# Antibody Fv replacements against a bacterial lactonase family protein

The binder covers a largely polar patch of loops and strands on a bacterial lactonase family protein. Serine, threonine and asparagine line this surface, along with exposed backbone groups and a few lysines. The structures here are models, so every effect on binding is a prediction rather than a measurement.

Target sequence: MGPGHLDPGPDHRLWRGRRRCARHNTPPSAALVFPRFAYVANKDDSSVSTYAVDATTGRLKYTGKVAAGGKPLSVTIDPNSRYAYVVNGQSNSSTVSQYTIGTDGHLTAMNPSSTVAAGKNSYAVTTTGSWQ

Starting Fv: VH: QVQLVQSGAEVKKPGSSVKVSCKASGYTFTSSYIHWVRQAPGQGLEWMGWINPEDGDTQYNEKFKGRVTITADKSTSTAYMELSSLRSEDTAVYYCARYANPGLYWGQGTTVTVSS VL: DIQMTQSPSSLSASVGDRVTITCKASQNIGEVLAWYQQKPGKAPKSLISSATTLQSGVPSRFSGSGSGTDFTLTISSLQPEDFATYFCQQAYDDPYTFGQGTKVEIK

A model of the two together, with the target as the first chain:
């Protein structure tokens, strides 16, 4: 959602005041601009829509879609933006679709196992990560 | 590479039971549902049920409910299908299949012949 | 359960013919449909996943199309090795059900 785009320049006015272990976990500068993407799970279409985020306005530009499993309900992206995971909420046999993320944000299903089994009525997935 | 290797052909008498094994290799056994599908001579594919090897949960085709039992052994990466009270119309090739995407990857099949 | 209905049940064709097989789902399944080829005495072989995605090693004369409830498998120029039975299968929701099959025979 783009209306909260607050990046007319570095927007880390309190960066120096944060009480993190600054020597080990320095966050990226707000002056760095990386391509950003958005993904929407489409339950009844069994797909994930892909979007590019306009770096200036934060608005979404549709770029395409990729097939998912049955009843996709949630998308999450690993912290390093290399992999995407989509929960397919099939009633008793939910699965998670697994993708690699290209530099332009497109999703490519993993081979040879594009899905893994989950539980019943699964509807959300998340990932963890750390600073390197 | 992914493989599903099934047990050998069986000849059975009516009223007996058969238990077919399906040994998986080349992937994480508990990560994929295993389906059982049979095919009578000259006929189409008939879904019998599936198992989630992680927790042992199953679902069966109502046609076979009460006669079919599907199990999995995580320690040997092997799924099993047992069909009881065999009849001559149960003569078929029985397949295990791995679900890994919107599709199945099949074992070689096990012929079960039920005759007097 | 989601019912899958194939048409036709069988067809006769010659080498070089364009062959079209249809599969209809009893409800919207998006694109979550696979196609399989089966030769006599052999296990089924995956051809198409996600309605349109050709599996590795499958000749480009095979193509899949459709979404929702209506799906098509097309063989653009039939070869001798393509005489087989073809099945569709939905994996949208459990149980994952099959079409009854379409036998492609030599004319």
């Amino acid at each position: 959602m783009g209306p909260g785009h607050l990046d007319p320049g570095p927007d880390h006015r309190l960066w120096r005041g944060r009480r993190r272990c600054a020597r080990h976990n320095t966050p990226p500068s707000a002056a760095l601009v990386f391509p950003r993407f958005a993904y929407v799970a489409n339950k009844d279409d069994s797909s994930v829509s892909t979007y590019a985020v306009d770096a200036t306005t934060g608005r979404l530009k549709y770029t395409g879609k990729v097939a998912a499993g049955g009843k996709p309900l949630s998308v999450t992206i690993d912290p390093n933006s290399r992999y995407a995971y989509v929960v397919n909420g099939q009633s008793n046999s939910s699965t998670v679709s697994q993708y690699t993320i290209g530099t332009d944000g497109h999703l490519t299903a993993m081979n040879p196992s594009s899905t893994v089994a989950a539980g019943k009525n699964s509807y959300a997935v998340t990932t963890t990560g750390s600073w390197q | 590479q992914v493989q599903l290797v099934q047990s050998g052909a069986e000849v059975k008498k009516p009223g007996s039971s058969v238990k077919v094994s399906c040994k998986a290799s080349g992937y994480t056994f508990t990560s994929s549902y295993i389906h059982w599908v049979r095919q009578a001579p000259g006929q189409g594919l008939e879904w019998m049920g599936w198992i989630n090897p992680e927790d042992g949960d199953t679902q069966y085709n109502e046609k076979f409910k009460g006669r079919v039992t599907i199990t999995a052994d995580k320690s040997t990466s092997t799924a099993y299908m047992e069909l009881s009270s065999l009849r001559s119309e149960d003569t078929a090739v029985y397949y295990c299949a791995r679900y890994a995407n919107p599709g199945l990857y099949w074992g070689q099949g096990t012929t079960v012949t039920v005759s007097s | 359960d989601i019912q899958m209905t194939q048409s036709p049940s069988s067809l006769s064709a010659s080498v070089g013919d364009r062959v079209t097989i249809t599969c209809k789902a009893s409800q919207n399944i998006g694109e979550v449909l696979a196609w399989y080829q089966q030769k006599p005495g052999k296990a089924p072989k995956s051809l198409i996943s996600s309605a349109t995605t050709l599996q590795s090693g499958v000749p480009s004369r095979f193509s899949g199309s459709g979404s929702g409830t209506d799906f098509t498998l097309t063989i653009s120029s039939l070869q001798p090795e393509d005489f087989a039975t073809y099945f569709c299968q939905q994996a949208y929701d459990d149980p994952y059900t099959f079409g009854q099959g379409t036998k492609v025979e030599i004319k």

The prefixes H: and L: mark the binder's heavy and light chains, and unprefixed residues belong to the target. Numbering is sequential along each chain and follows no antibody scheme. Each trial is compared with the parent sequence, the best design up to that point.

## Trial 1: H:I34M + H:N101D

Computed binding goes up with H:I34M + H:N101D. Position H:34, in CDR-H1, has no stable contact with the target as either residue. In CDR-H3, the backbone of H:Asn101 hydrogen-bonds to Thr115, whereas H:Asp101 only grazes Ser114 and Thr115. Elsewhere, H:Gln59 now packs against Asn92 and H:Tyr99 against Thr95. The benefit may therefore be indirect, and neither replacement can claim it alone. Both enter the parent sequence.

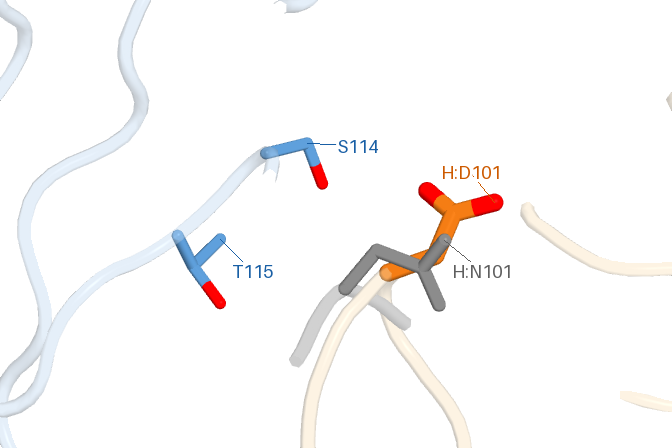
H:N101D beside Ser114 and Thr115, with the old side chain in gray, the new one in orange and target residues in blue. Here and below, any dashes link polar atoms that lie close in one sampled model; the description keeps to bonds found in a majority of the models.

## Trial 2: L:Y96N

L:Y96N ranks far worse. L:Tyr96, in CDR-L3, hydrogen-bonds to Gln90 and Ser93, but asparagine holds no lasting contact, and nearby L:Asp94 loses a hydrogen bond to Asn92. Although asparagine is polar, it is probably too short to reach the tyrosine's partners. The parent sequence keeps L:Tyr96.

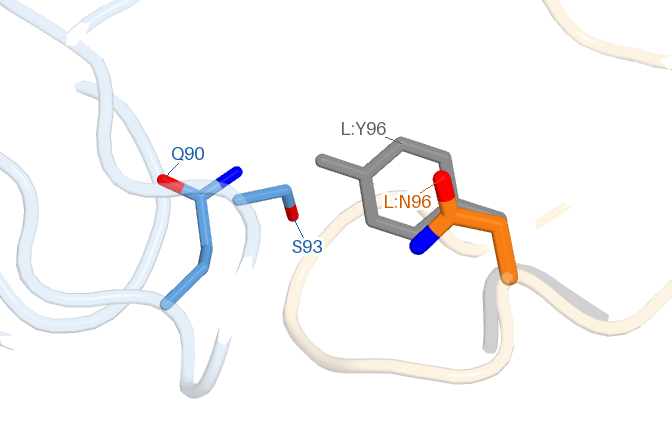
L:Y96N with the target's Gln90 and Ser93.

## Trial 3: H:P102A + L:S50N

This pair comes out far behind in the prediction and is dropped. In the parent sequence, H:Pro102 of CDR-H3 brushes Ala68 and Gly69, and L:Ser50 of CDR-L2 brushes Ala67. The variant has no reliable docking position, which the loss of such light contacts does not explain. Proline may help hold the loop's shape, but the two effects cannot be separated.

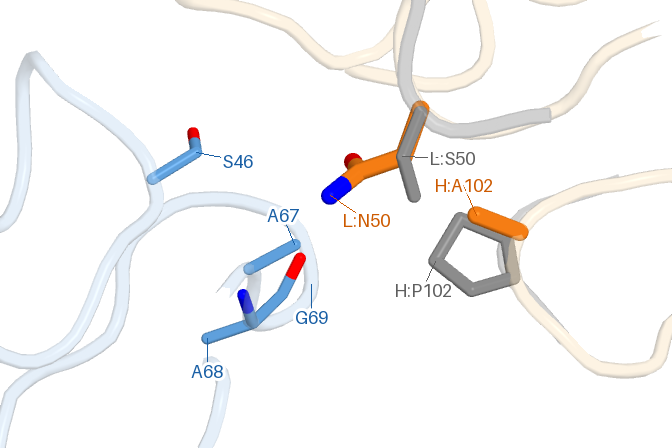
H:P102A + L:S50N laid onto the parent's pose, near Ser46, Ala67, Ala68 and Gly69.

## Trial 4: L:D93A

Computed binding goes down sharply with L:D93A. L:Asp93, in CDR-L3, packs against Lys71, forms a salt bridge with it, and hydrogen-bonds to the backbone and side chain of Ser91. Alanine offers neither the charge nor the side-chain oxygens, and the model cannot place the variant with confidence. This single replacement suggests that the carboxylate anchors the light chain. L:Asp93 stays.

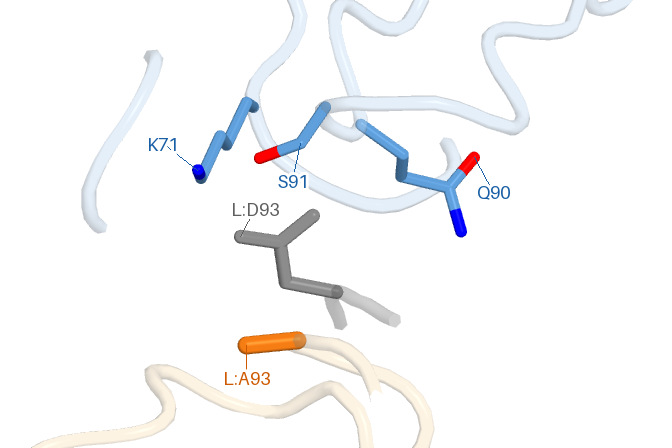
L:D93A laid onto the parent's pose, with Lys71, Gln90 and Ser91.

## Trial 5: H:A100S + L:Y96T

The variant with H:A100S + L:Y96T ranks worse and is not kept. H:Ala100, in CDR-H3, bonds to Thr115 through its backbone, while serine only skims the stretch from Pro112 to Thr115. L:Thr96 gives up the tyrosine's hydrogen bonds to Gln90 and Ser93. Its neighbors suffer too: L:Asp93 loses its bond to the Ser91 backbone, and L:Asp94 loses one to Asn92. This again suggests that a short side chain at L:96 leaves CDR-L3 less supported, though H:A100S may contribute.

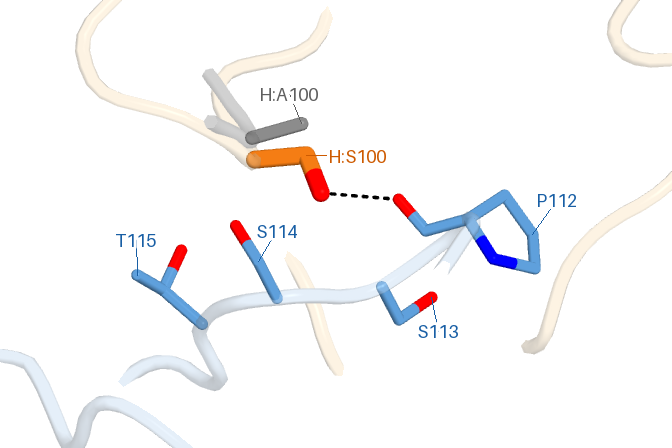
H:A100S alongside Pro112, Ser113, Ser114 and Thr115.

## Trial 6: H:A100D + L:D94N

H:A100D + L:D94N falls far behind in the prediction, leaving the parent sequence unchanged. The replaced H:Ala100 has a backbone hydrogen bond to Thr115, and L:Asp94 in CDR-L3 packs on Asn92 and bonds to its backbone and side chain. No dependable complex emerges for the variant. A new charge at H:100 may be hard to accommodate, or the amide at L:94 may accept hydrogen bonds less well than the carboxylate. Either could account for the result.

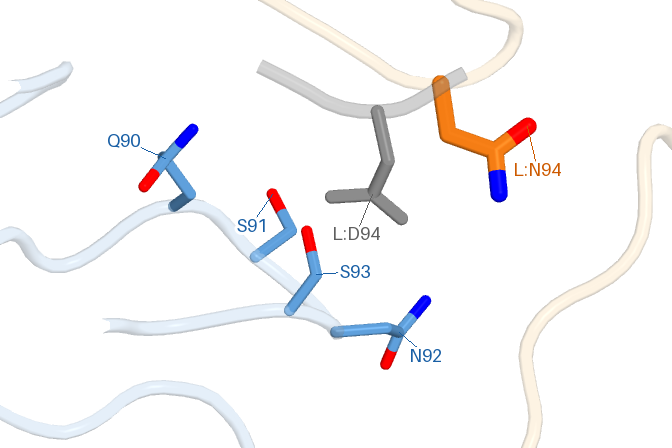
L:D94N laid onto the parent's pose, next to Gln90, Ser91, Asn92 and Ser93.

## Trial 7: H:Y33G

With H:Y33G, computed binding goes down. H:Tyr33, in CDR-H1, lies against Ser93, Ser94, Thr95 and Ala117 and hydrogen-bonds to the backbone of Ser94 and Ala118. Glycine retains only a faint contact with Ala117. L:Tyr96 gains packing on Ser93, but this apparently cannot make up for the missing ring and hydroxyl. The tyrosine is retained.

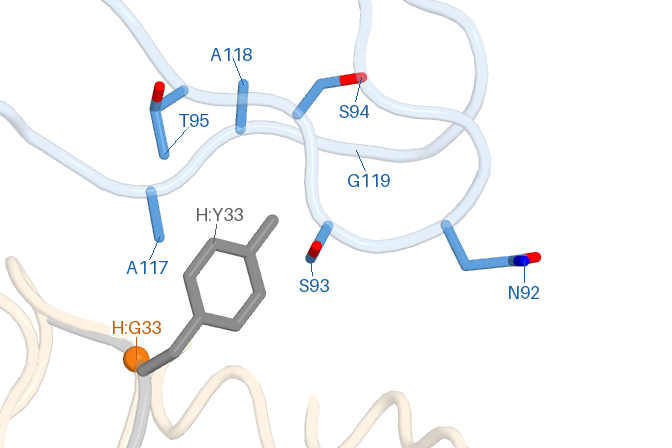
H:Y33G with target residues Asn92 to Thr95 and Ala117 to Gly119.

## Trial 8: L:N28K + L:V32A

L:N28K + L:V32A comes out ahead in the prediction. Both sites are in CDR-L1, and neither gains a direct grip. L:Asn28 grazes Asp44, while L:Lys28 has no persistent partner. L:Val32 packs on Gly69, while L:Ala32 only brushes Ser46.

The gains lie between them. The backbone of L:Ile29 now hydrogen-bonds to Ser46, and L:Gly30 and L:Glu31 form backbone-to-backbone bonds with Asp44 and Asp45, respectively. A smaller residue at L:32 may let the loop settle closer, and lysine may suit the acidic surroundings, but neither is tested alone. Both are carried forward.

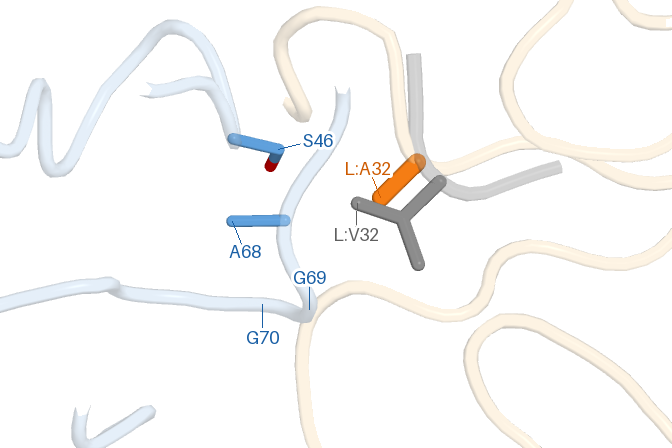
L:V32A near Ser46, Ala68, Gly69 and Gly70.

## Trial 9: H:D101G + L:D93N

This combination ranks far worse and is discarded. In the current parent sequence, the backbone of H:Asp101 bonds to Ser114, and L:Asp93 holds Lys71 and Ser91. The variant's placement on the target is uncertain. Asparagine keeps the shape of aspartate but cannot form the salt bridge, which fits a need for charge at L:93. Glycine could also loosen CDR-H3.

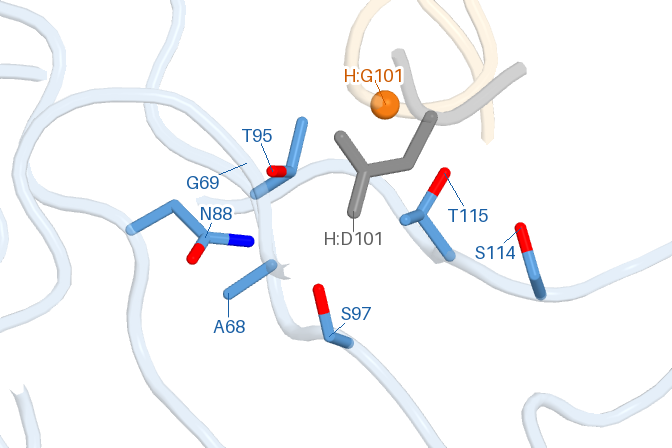
H:D101G with Ala68, Gly69, Asn88, Thr95, Ser97, Ser114 and Thr115.

## Trial 10: L:Y92Q + L:D93G

Computed binding goes down steeply for L:Y92Q + L:D93G, and neither is kept. L:Tyr92 packs against Gly70 and Lys71, next to the bonds that L:Asp93 makes with Lys71 and Ser91. With both replaced, the model finds no convincing arrangement. Removing the ring and the charge together probably releases Lys71. Since losing the aspartate alone is already costly, the tyrosine's share is unclear.

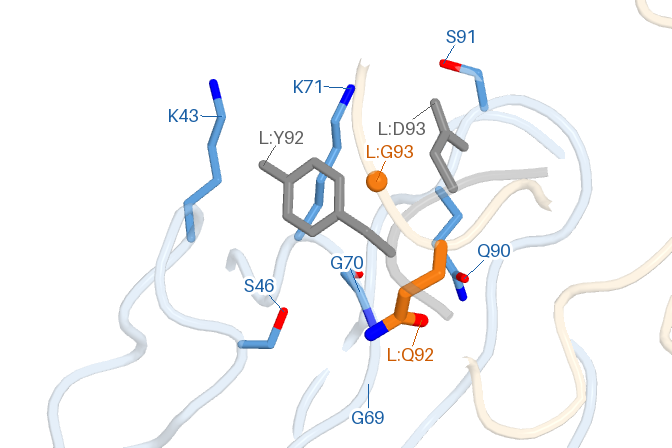
L:Y92Q + L:D93G with Lys43, Ser46, Gly69 to Lys71, Gln90 and Ser91.

## Trial 11: H:Y33D

H:Y33D ranks far worse, so H:Tyr33 remains. The tyrosine's packing on Ser93 to Thr95 and Ala117, and its bonds to the Ser94 and Ala118 backbone, give way to a complex that cannot be modeled confidently. Glycine here still yields a pose, so lost bulk is probably only part of the cost. Aspartate likely adds the penalty of burying a charge among uncharged residues.

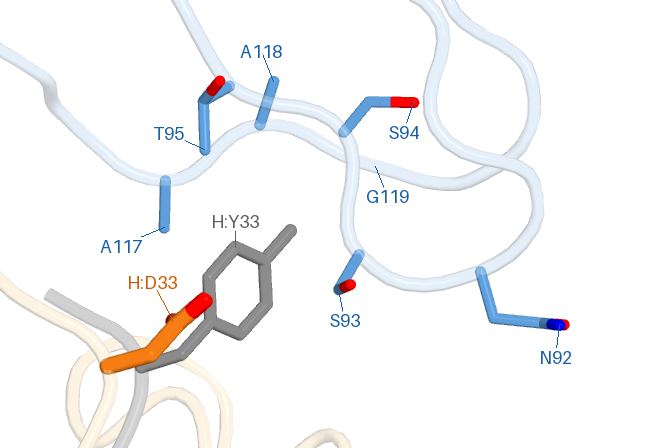
H:Y33D laid onto the parent's pose, with Asn92 to Thr95 and Ala117 to Gly119.

## Trial 12: L:E31L

Computed binding goes up with L:E31L. In CDR-L1, L:Glu31 has a salt bridge with Lys65 and a backbone-to-backbone bond with Asp45. Leucine keeps the backbone bond and trades the salt bridge for packing on Ala67, while the framework residue L:Ser67 gains a hydrogen bond to Asp45. Surface salt bridges often contribute little because water competes for both charges. Nonpolar contact is plausibly worth more here, and removing a negative charge near Asp45 may also help. L:Leu31 joins the parent sequence.

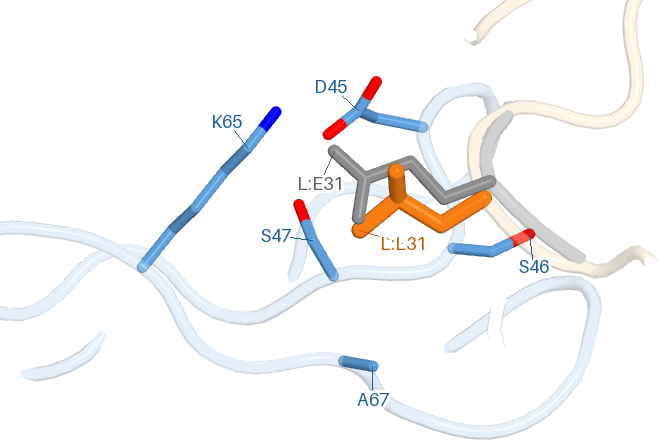
L:E31L with Asp45, Ser46, Ser47, Lys65 and Ala67.

## Trial 13: H:R98Y + L:L31S

H:R98Y + L:L31S comes out behind in the prediction and is set aside. In CDR-H3, H:Tyr98 bonds to Ser113 just as the arginine does. L:Ser31 keeps the backbone pairing with Asp45 and adds a side-chain bond to that backbone, but loses leucine's packing on Ala67. The bonds from L:Ser67 to Asp45 and from H:Asn52 to the Ala118 backbone also disappear. The result fits a preference for nonpolar bulk at L:31, although H:R98Y may share the cost.

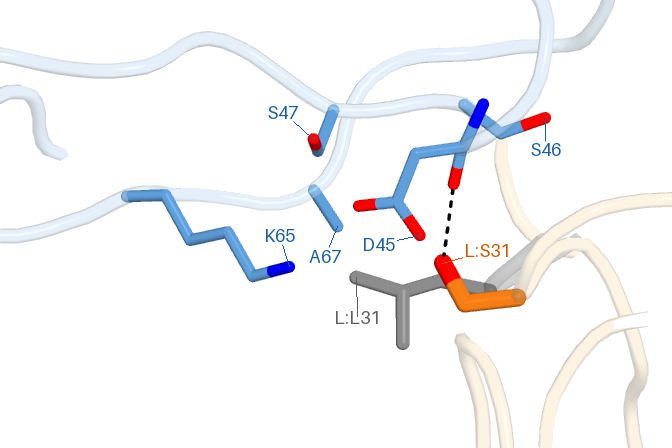
L:L31S with Asp45, Ser46, Ser47, Lys65 and Ala67.

## Trial 14: H:D101N

H:D101N ranks about the same. H:Asp101 bonds to Ser114 through its own backbone, whereas the restored asparagine bonds to both the backbone and the side chain of Ser114. The charge therefore seems unimportant in this background. That hints that the gain in trial 1 owes something to H:I34M, though the light chain has changed since. The parent sequence keeps H:Asp101.

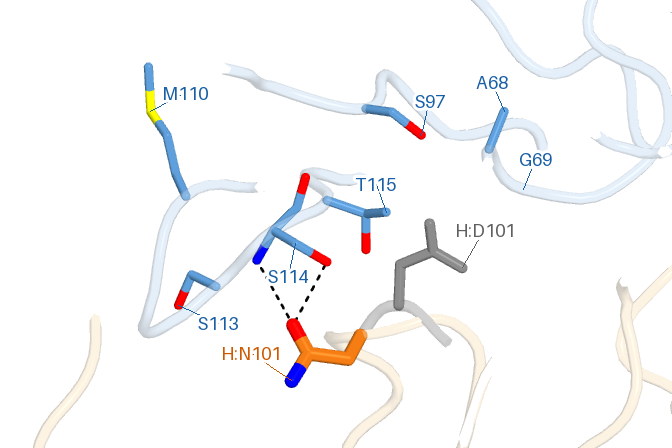
H:D101N with Ala68, Gly69, Ser97, Met110 and Ser113 to Thr115.

## Trial 15: L:T53K + L:D93T

This pair ranks far worse and is not adopted. In CDR-L2, L:Thr53 has no regular contact and L:Lys53 just reaches Ala109. L:Thr93 still packs on Lys71 and hydrogen-bonds to it and to Ser91, but the salt bridge and the bond to the Ser91 backbone are gone.

The surrounding network shifts as well. H:Tyr99 and the L:Ala91 backbone gain bonds to Gln90, while bonds are lost from L:Tyr92 to the Lys43 backbone, L:Asp94 to Asn92, and L:Tyr96 to Gln90. Neutral hydrogen bonds appear to be a poor substitute for the carboxylate, although L:T53K is not tested separately.

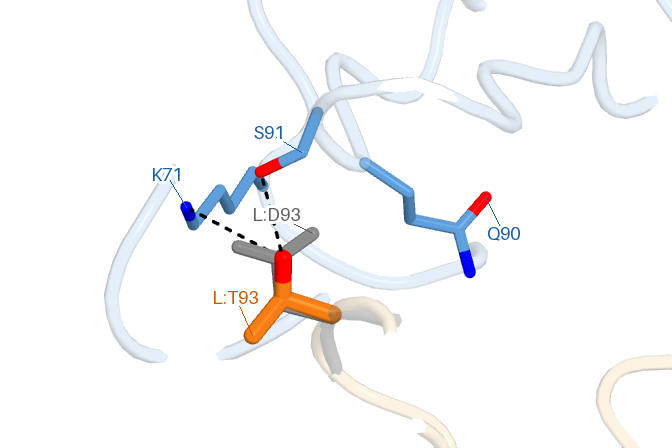
L:D93T with Lys71, Gln90 and Ser91.

## Trial 16: H:Y33F + L:Y92R

Computed binding goes down with H:Y33F + L:Y92R, and the parent sequence stands. H:Phe33 still packs on Ser93, Thr95 and Ala117, but it loses contact with Ser94 and has no hydroxyl to bond to the Ser94 and Ala118 backbone. L:Arg92 keeps the tyrosine's bond to the Lys43 backbone and its packing on Lys71. It swaps packing on Gly70 for a hydrogen bond to that residue's backbone and adds a salt bridge with Asp44.

Elsewhere, L:Asp93 gains packing on Gln90, but H:Asn52 loses its bond to Ala118 and L:Gly30 its backbone pairing with Asp44. The lost backbone bonds may outweigh the new salt bridge, with either replacement potentially responsible.

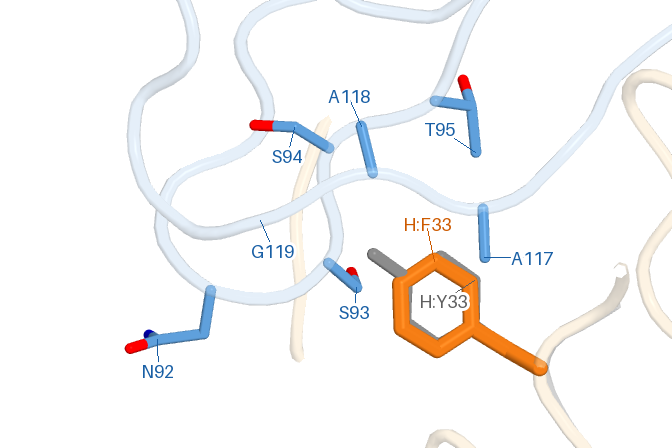
H:Y33F with Asn92 to Thr95 and Ala117 to Gly119.

## Final design

The best design is the one from trial 12, carrying H:I34M + H:N101D + L:N28K + L:E31L + L:V32A. It comes out far ahead of the starting Fv in the prediction, and its interface is modeled with confidence.

Final Fv: VH: QVQLVQSGAEVKKPGSSVKVSCKASGYTFTSSYMHWVRQAPGQGLEWMGWINPEDGDTQYNEKFKGRVTITADKSTSTAYMELSSLRSEDTAVYYCARYADPGLYWGQGTTVTVSS VL: DIQMTQSPSSLSASVGDRVTITCKASQKIGLALAWYQQKPGKAPKSLISSATTLQSGVPSRFSGSGSGTDFTLTISSLQPEDFATYFCQQAYDDPYTFGQGTKVEIK

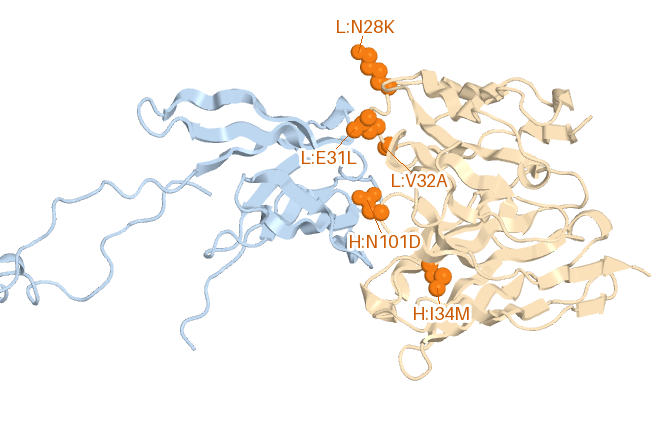
The whole final complex, with the target in pale blue, the binder in pale orange and side chains that differ from the start as orange spheres.

## What this target wants from a binder

The predictions favor a carboxylate at L:93, facing Lys71 and Ser91, and tyrosines at H:33 and L:96. H:Tyr33 combines ring packing with bonds to exposed backbone, and L:Tyr96 reaches Gln90 and Ser93. L:Tyr92 against Gly70 and Lys71, and L:Asp94 against Ser91 to Ser93, also look worth keeping, although they are only replaced in pairs. Untested contacts from H:Ser31, H:Trp50, H:Asn52 and H:Asp57 extend the modeled interface across Asn92, Ser93, Ala117, Ala118 and Lys120.

In CDR-L1, the predictions favor a backbone that lies along Asp44 to Ser46, as seen with L:Lys28 and L:Ala32 together, and a nonpolar side chain at L:31 against Ala67. Position H:101 takes aspartate or asparagine about equally well.

They disfavor neutral residues at L:93, short side chains at L:96, and loss of the ring at H:33, especially to an acid. Replacing H:Ala100 or H:Pro102 also looks risky, on evidence from pairs only. An extra salt bridge is no guarantee of better predicted binding on this surface, particularly when it comes at the expense of packing or backbone hydrogen bonds.